Biochemist: The target is the Rieske (2Fe-2S) iron-sulfur domain-containing protein from Gammaproteobacteria.

Target sequence: MNDSQLDAGSINEIKPGKMKRVDADNGKRILICHLEDGFYAVDDMCTHEDASLYLGCLHGDRVHCSLHGGEFNVKTGEAMVEPAEIPLQTYPVSIEDGRILVKV

Starting minibinder: HLFVSREEYKRLFREFNRNMKEFYRYRKEDFGMPDPEIFDLLFEAAMIYVKERFKGLSEYETEEVARELAEEFVKKNN

Computed backbone of the complex, before any changes:
């Protein structure tokens, strides 16, 4: 799209504590997380290995990778638990008319 | 076991089973996700495990081993 903004769907599609994967036009997959205080977006691909973080679990503001371990803070992208070391890319999220818009 | 030794398969299954139990519980209990959708995600994870462990398999062989892994997981944990 012309401004690299991704419509990730309705806020009603993701209940608190849940996640959604969406494809961006740049070929990356984005993980949308609904935390207690809002929506956050990070790369879906774990920086440690070729594994989707959607295949993991969201605990509070952290996503836990089920395949080889590791945790990331989804608000900041920070790697919190080994073997994760390299932070995730984060993406700004805005809500407009009930739609989740992600600046990729 | 299909296309791989029984010993290597059993070792892989123990690892997969150990690591995916929390995910299964999260999707089944917290998400309330339908079983067929959970299976698709388990199969996706199994494909990653098989590709990492058994690099010489064809795509078809990889899919068949991953399917067995995911099916056995569901039988054990459902």
């Amino acid at each position: 799209m012309n401004d690299s903004q991704l419509d990730a769907g309705s806020i009603n599609e993701i209940k608190p504590g849940k996640m959604k994967r969406v494809d961006a036009d740049n070929g990356k997959r984005i993980l949308i997380c609904h935390l207690e205080d809002g929506f956050y977006a990070v790369d879906d691909m774990c920086t440690h290995e070729d594994a989707s973080l959607y295949l993991g679990c969201l605990h509070g503001d952290r996503v836990h990778c089920s395949l080889h371990g590791g945790e990331f803070n989804v608000k900041t992208g920070e790697a919190m638990v080994e073997p994760a070391e390299i932070p995730l890319q984060t993406y700004p999220v805005s809500i407009e008319d009930g739609r989740i818009l992600v600046k990729v | 076991h299909l296309f791989v030794s029984r010993e290597e398969y059993k070792r892989l299954f123990r690892e997969f089973n150990r690591n995916m139990k929390e995910f299964y519980r999260y999707r089944k209990e917290d998400f309330g996700m339908p079983d067929p959708e959970i299976f698709d995600l388990l199969f996706e994870a199994a494909m990653i495990y098989v590709k990492e462990r058994f690099k010489g398999l064809s795509e078809y062989e990889t899919e068949e081993v991953a399917r067995e892994l995911a099916e056995e997981f569901v039988k054990k944990n459902n």

Structural biologist: All structures and outcomes here are computed, not measured, and real binding may differ.

Biochemist: What happens with leucine in place of the binder's Met20, valine in place of Phe31 and threonine in place of Ile48?

Structural biologist: That mutant comes out behind the starting design in the prediction. Thr48 still lies against the target's Ala51 and Leu67, but Leu20 only grazes target Ser66, and Val31 loses the packing on target Lys18. Thinner packing may be the cost.

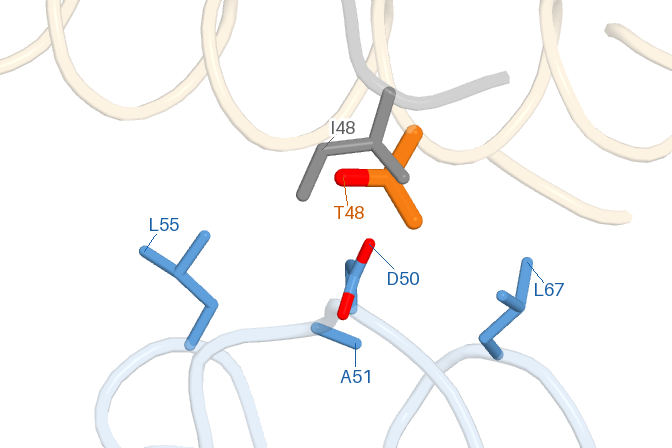
Threonine in place of Ile48 near target Ala51 and Leu67, with the old side chain gray, the new one orange and target residues blue. Each close-up shows one of several predicted models, with close polar atoms joined by dashes; the text goes by what most predictions agree on, which may be fewer bonds.

Biochemist: And isoleucine in place of Glu22, valine in place of Tyr26 and glutamine in place of Met33?

Structural biologist: They are predicted to destabilize the complex greatly. In the first helix, Ile22 keeps contact with target Cys57 but cannot hydrogen-bond to His59. Val26 gives up the tyrosine's bond to the target's Gly17 backbone and its packing on Met19 and Cys57. Loop residue 33 hardly touches the target either way, so the helix losses probably matter more.

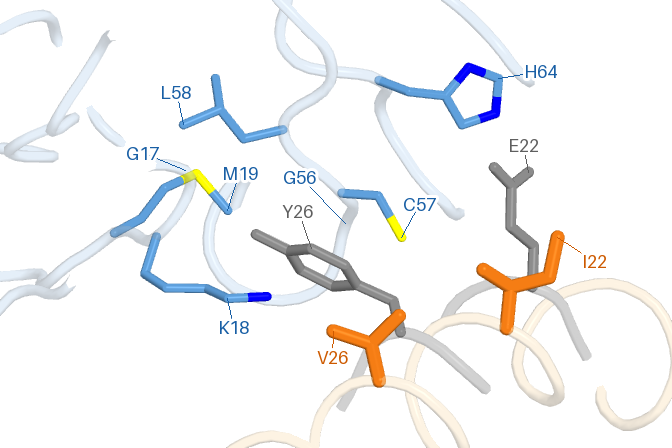
Valine in place of Tyr26 and isoleucine in place of Glu22, near target Gly17, Met19 and Cys57.

Biochemist: What about serine in place of Glu22 and tyrosine in place of Glu52?

Structural biologist: This mutant is inferior by the score. Glu52, in the second helix, sits near the like charge of target Glu49 but hydrogen-bonds to His68. Tyrosine removes the charge and the bond together, while little Ser22 loses its bond to target His59.

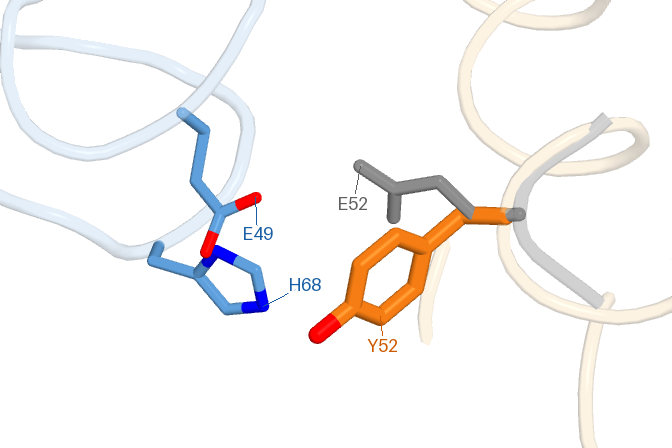
Tyrosine in place of Glu52, near target Glu49 and His68.

Biochemist: Tyrosine in place of Glu22, isoleucine in place of Arg27 and asparagine in place of Glu52?

Structural biologist: The mutant falls far behind in the prediction, with no reliable binding arrangement to inspect. In the working design, still the starting sequence, Arg27 packs on target Tyr54 and hydrogen-bonds to its backbone and side chain. Isoleucine's side chain cannot make those bonds, which may contribute.

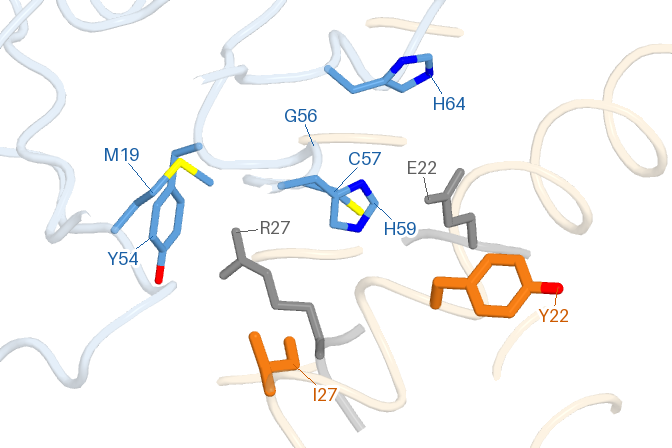
Isoleucine in place of Arg27 and tyrosine in place of Glu22, near target Tyr54, Cys57 and His59.

Biochemist: How about leucine in place of Phe23, aspartate in place of Arg27 and glutamate in place of Asp30?

Structural biologist: These are far inferior by the score, and the binder's placement is uncertain. Phe23 normally covers target Leu55 and Gly56. Shrinking it while shortening residue 27 and reversing its charge could undermine neighboring contacts.

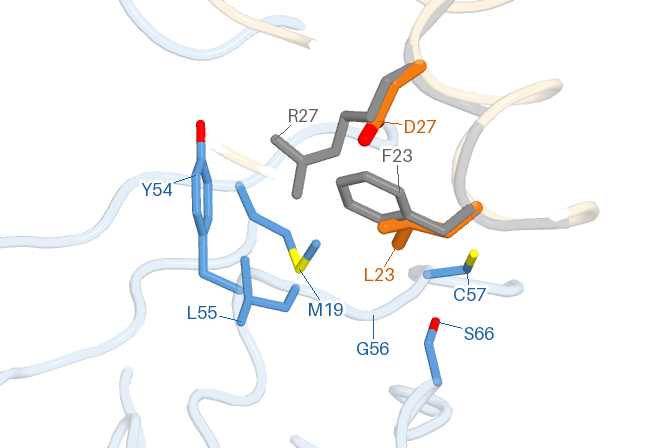
Leucine in place of Phe23 and aspartate in place of Arg27, laid onto the earlier pose near target Tyr54, Leu55 and Gly56.

Biochemist: Take aspartate in place of Glu22, tyrosine in place of Phe23 and aspartate in place of Glu52.

Structural biologist: Conservative as they look, they are predicted to destabilize the complex severely, leaving no trustworthy pose. The shorter acids may miss the target's histidines, and the added hydroxyl may fit poorly beside its Leu55.

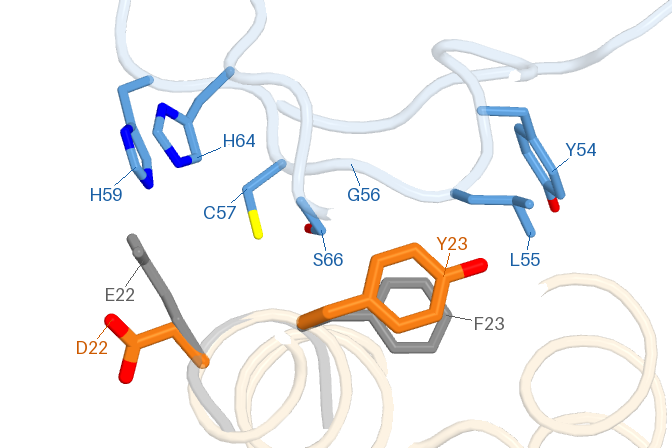
Tyrosine in place of Phe23 and aspartate in place of Glu22, laid onto the earlier pose near target Leu55, Cys57 and His59.

Biochemist: Glutamine in place of Asp30, valine in place of Ala45 and asparagine in place of Glu52?

Structural biologist: This one comes out far behind in the prediction and has no convincing pose. Ala45 just brushes target Leu55, so valine might crowd it, but the contacts cannot settle the cause.

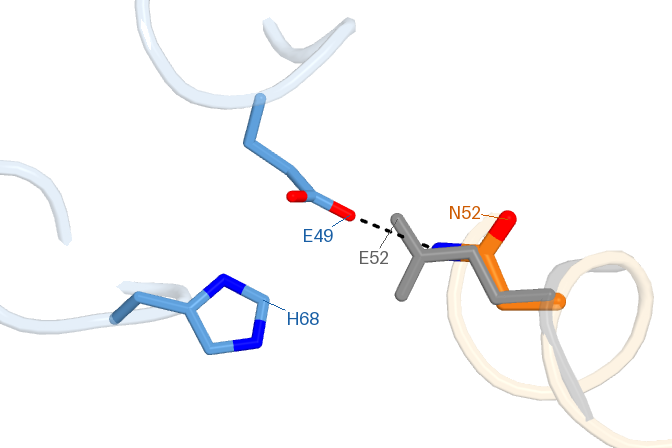
Asparagine in place of Glu52, near target Glu49 and His68.

Biochemist: What of threonine in place of Phe31 and valine in place of Glu44?

Structural biologist: By the score it is greatly inferior, with the docking unresolved. Glu44, in the second helix, forms salt bridges with the target's Arg21 and Arg29 and packs on Leu55. Valine offers those arginines no countercharge, a plausible reason.

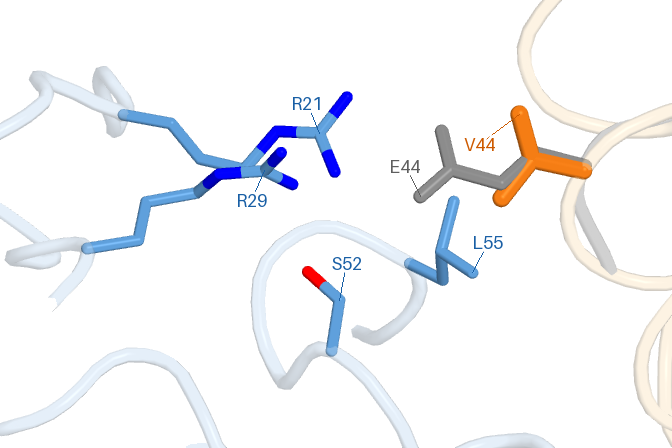
Valine in place of Glu44, laid onto the earlier pose near target Arg21, Arg29 and Leu55.

Biochemist: Glutamate in place of Arg6 and glutamine in place of Glu52?

Structural biologist: The prediction puts this mutant about level, so the working design stays. Residue 6 has no lasting target contact in either form. Gln52 keeps the hydrogen bond to target His68 and drops the charge near Glu49, without evident benefit.

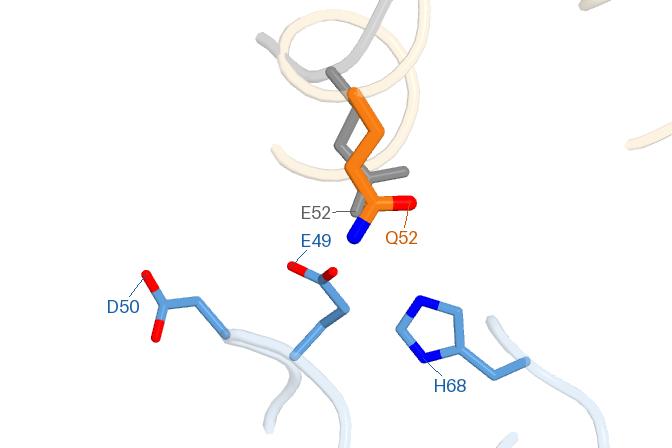
Glutamine in place of Glu52, near target Glu49, Asp50 and His68.

Biochemist: And glutamine in place of Glu15 with phenylalanine in place of Glu44?

Structural biologist: The pair is predicted to destabilize the complex heavily, and no dependable pose emerges. Glu15 has no stable contact to lose, so suspicion falls on removing the acid that faces the target's arginines.

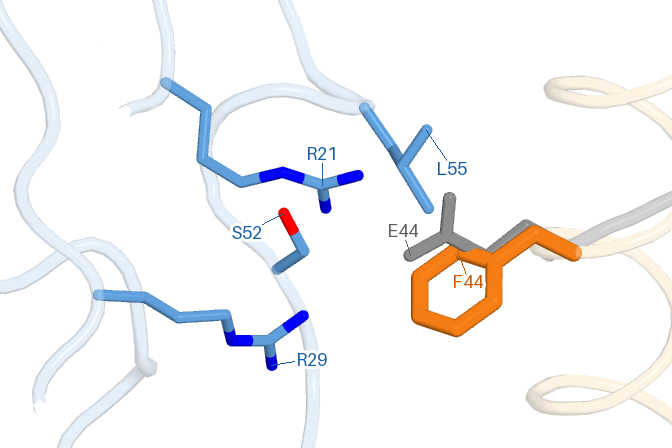
Phenylalanine in place of Glu44, near target Arg21, Arg29 and Leu55.

Biochemist: Alanine in place of Leu41 and aspartate in place of Glu52?

Structural biologist: That comes out behind in the prediction. Leu41 rests on the target's Tyr54 and Leu55, whereas alanine scarcely reaches Leu55. Asp52 loses the bond to target His68. Both side chains seem too short.

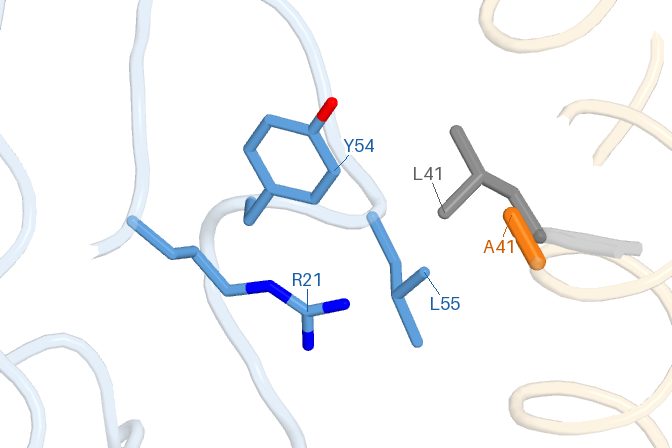
Alanine in place of Leu41, near target Tyr54 and Leu55.

Biochemist: What about leucine in place of Glu22 and phenylalanine in place of Tyr26?

Structural biologist: The score rates this mutant inferior. Both residues still pack on target Cys57, but the hydrogen bonds to His59 and the Gly17 backbone disappear, as does packing on Met19. Contact with Cys57 apparently cannot cover those combined losses.

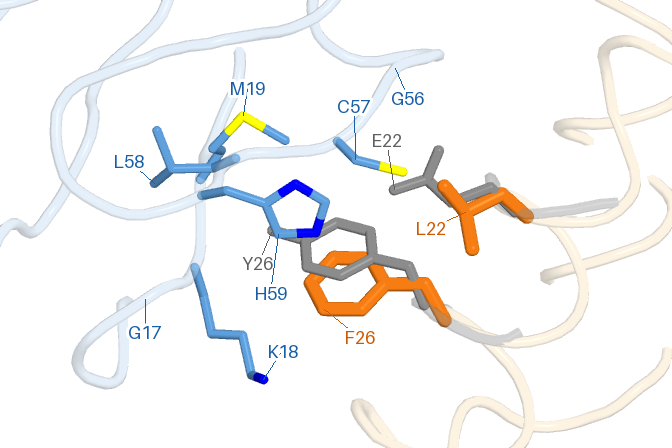
Phenylalanine in place of Tyr26 and leucine in place of Glu22, near target Gly17, Cys57 and His59.

Biochemist: Phenylalanine in place of Arg27 and glutamate in place of Phe31?

Structural biologist: These land far behind in the prediction. Phe27 packs on target Tyr54 without arginine's hydrogen bonds, suggesting that packing alone is insufficient here. Glu31 leaves target Lys18 and only skims Lys15.

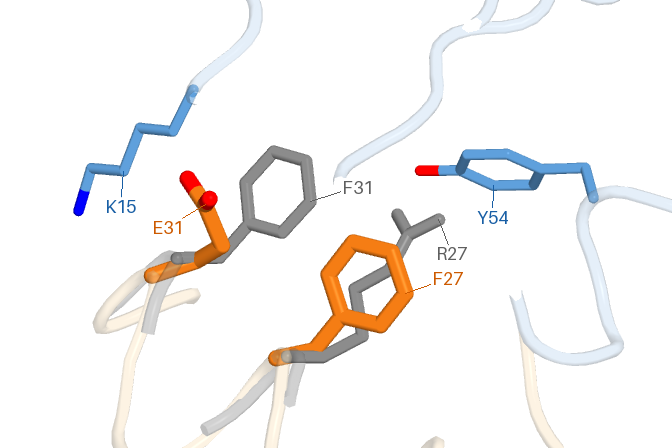
Phenylalanine in place of Arg27 and glutamate in place of Phe31, near target Lys15 and Tyr54, with the old binder laid onto the new pose.

Biochemist: And valine in place of Arg27 with aspartate in place of Phe31?

Structural biologist: They are predicted to destabilize the complex. Val27 hardly meets target Tyr54, and Asp31 finds no steady partner. The contacts don't explain why this costs less than the previous pair.

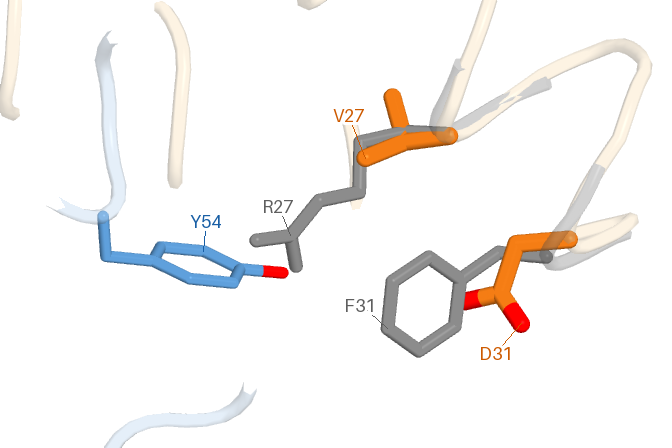
Valine in place of Arg27 and aspartate in place of Phe31, near target Tyr54, with the old binder laid onto the new pose.

Biochemist: Alanine in place of Asp30 and glutamine in place of Glu52?

Structural biologist: The score is essentially unchanged, and neither swap is kept. Residue 30 loses its backbone hydrogen bond to target Lys18, but the binder's Phe31 gains one, perhaps compensating. Here Gln52 only brushes target His68.

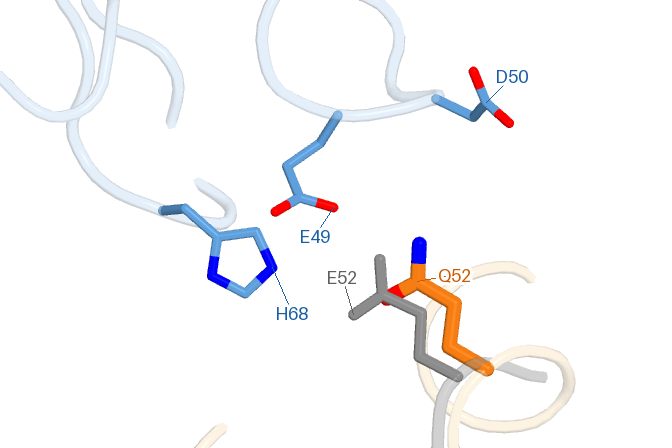
Glutamine in place of Glu52, near target Glu49, Asp50 and His68.

Biochemist: Asparagine in place of Glu22 and tyrosine in place of Phe31?

Structural biologist: This roughly ties with the working design in the prediction and is not adopted. Asn22 loses the bond to target His59, while Tyr31 keeps packing on Lys18 and adds a bond to the Met19 backbone. Gain and loss may cancel.

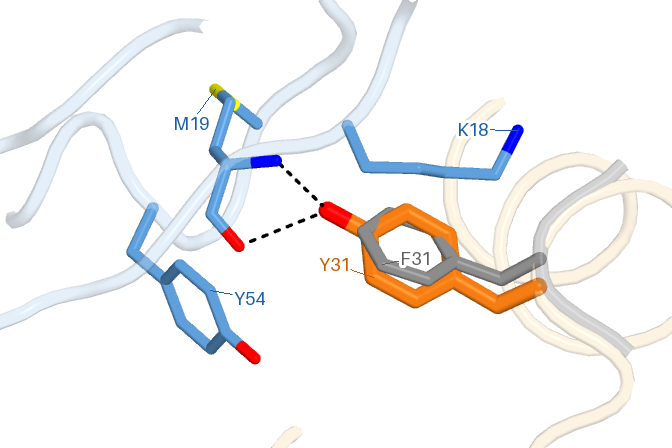
Tyrosine in place of Phe31, near target Lys18, Met19 and Tyr54.

Biochemist: How about alanine in place of Asn19 and glutamate in place of Phe31?

Structural biologist: This mutant is predicted to stabilize the complex and becomes the working design. Ala19 gives up a hydrogen bond to the target's Leu67 backbone. Glu31 packs on target Lys18 and makes a backbone hydrogen bond with Lys15, and the binder's Tyr26 gains contacts with target Lys18 and Leu58. An acid plausibly suits those lysines, but Glu31 also appears in the poor mutant with Phe27, so context seems to matter and neither swap earns sole credit.

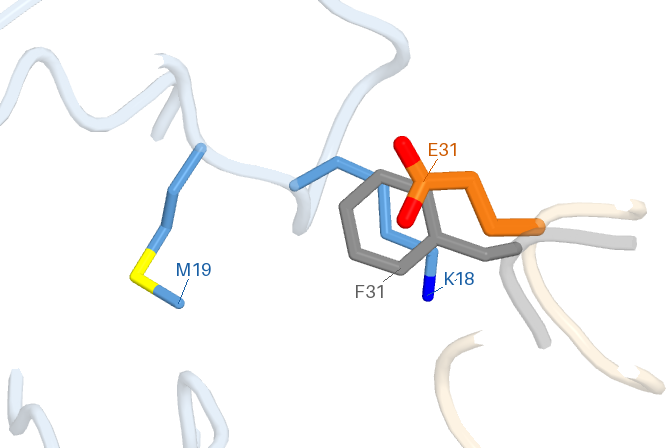
Glutamate in place of Phe31, near target Lys18 and Met19.

Biochemist: From there, leucine in place of Tyr26, tryptophan in place of Glu31 and glutamine in place of Glu52?

Structural biologist: It comes out ahead in the prediction, and all three swaps are kept. Leu26 loses tyrosine's hydrogen bonds and packs only on target Cys57. Trp31 gives up the Lys15 bond but spreads across the target's Lys18, Met19 and Tyr54, perhaps using room that leucine frees. Gln52 now hydrogen-bonds to target Glu49 as well as His68. Since glutamine's earlier mutants only tie, I suspect the repacking contributes, though no swap is isolated.

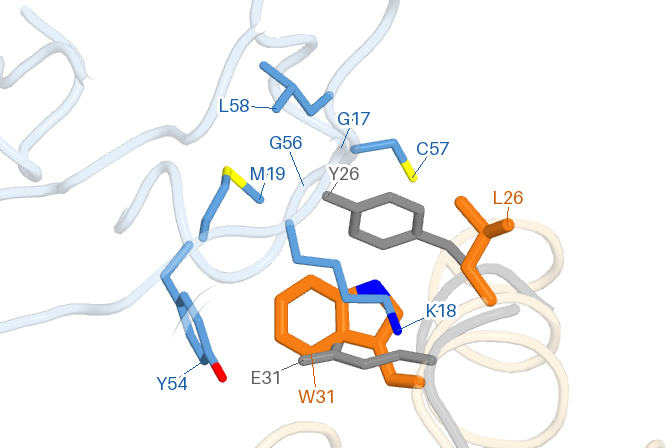
Leucine in place of Tyr26 and tryptophan in place of Glu31, near target Lys18, Met19, Tyr54 and Cys57.

Biochemist: Which design is best overall?

Structural biologist: That last mutant, carrying Ala19, Leu26, Trp31 and Gln52. It is far superior to the start by the score, with a confidently predicted interface.

Final sequence: HLFVSREEYKRLFREFNRAMKEFYRLRKEDWGMPDPEIFDLLFEAAMIYVKQRFKGLSEYETEEVARELAEEFVKKNN

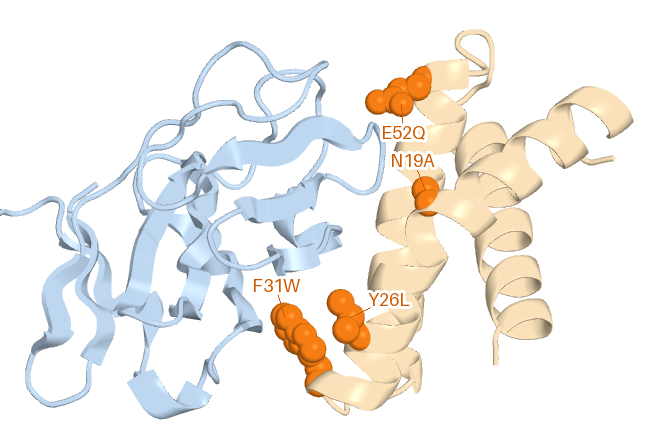
The final complex, with the target pale blue, the binder pale orange and side chains that differ from the start as orange spheres.

Biochemist: So what does this target want from a binder?

Structural biologist: The predictions favor hydrophobic cover from the binder's Phe23 and Leu41 around target Leu55, and from Ile48 and Tyr49 on target Leu67. They also favor a large aromatic at 31 over target Lys18, Met19 and Tyr54, paired with leucine at 26 against Cys57.

Long polar side chains supply the rest: Glu44 facing target Arg21, Arg27 bonding to the Tyr54 backbone, Glu22 reaching His59, and Gln52 between Glu49 and His68. The predictions argue against hydrophobic replacements at 22, 27 or 44, shrinking Leu41, and short side chains at 52. Because the swaps always come in groups, each positional preference remains an inference.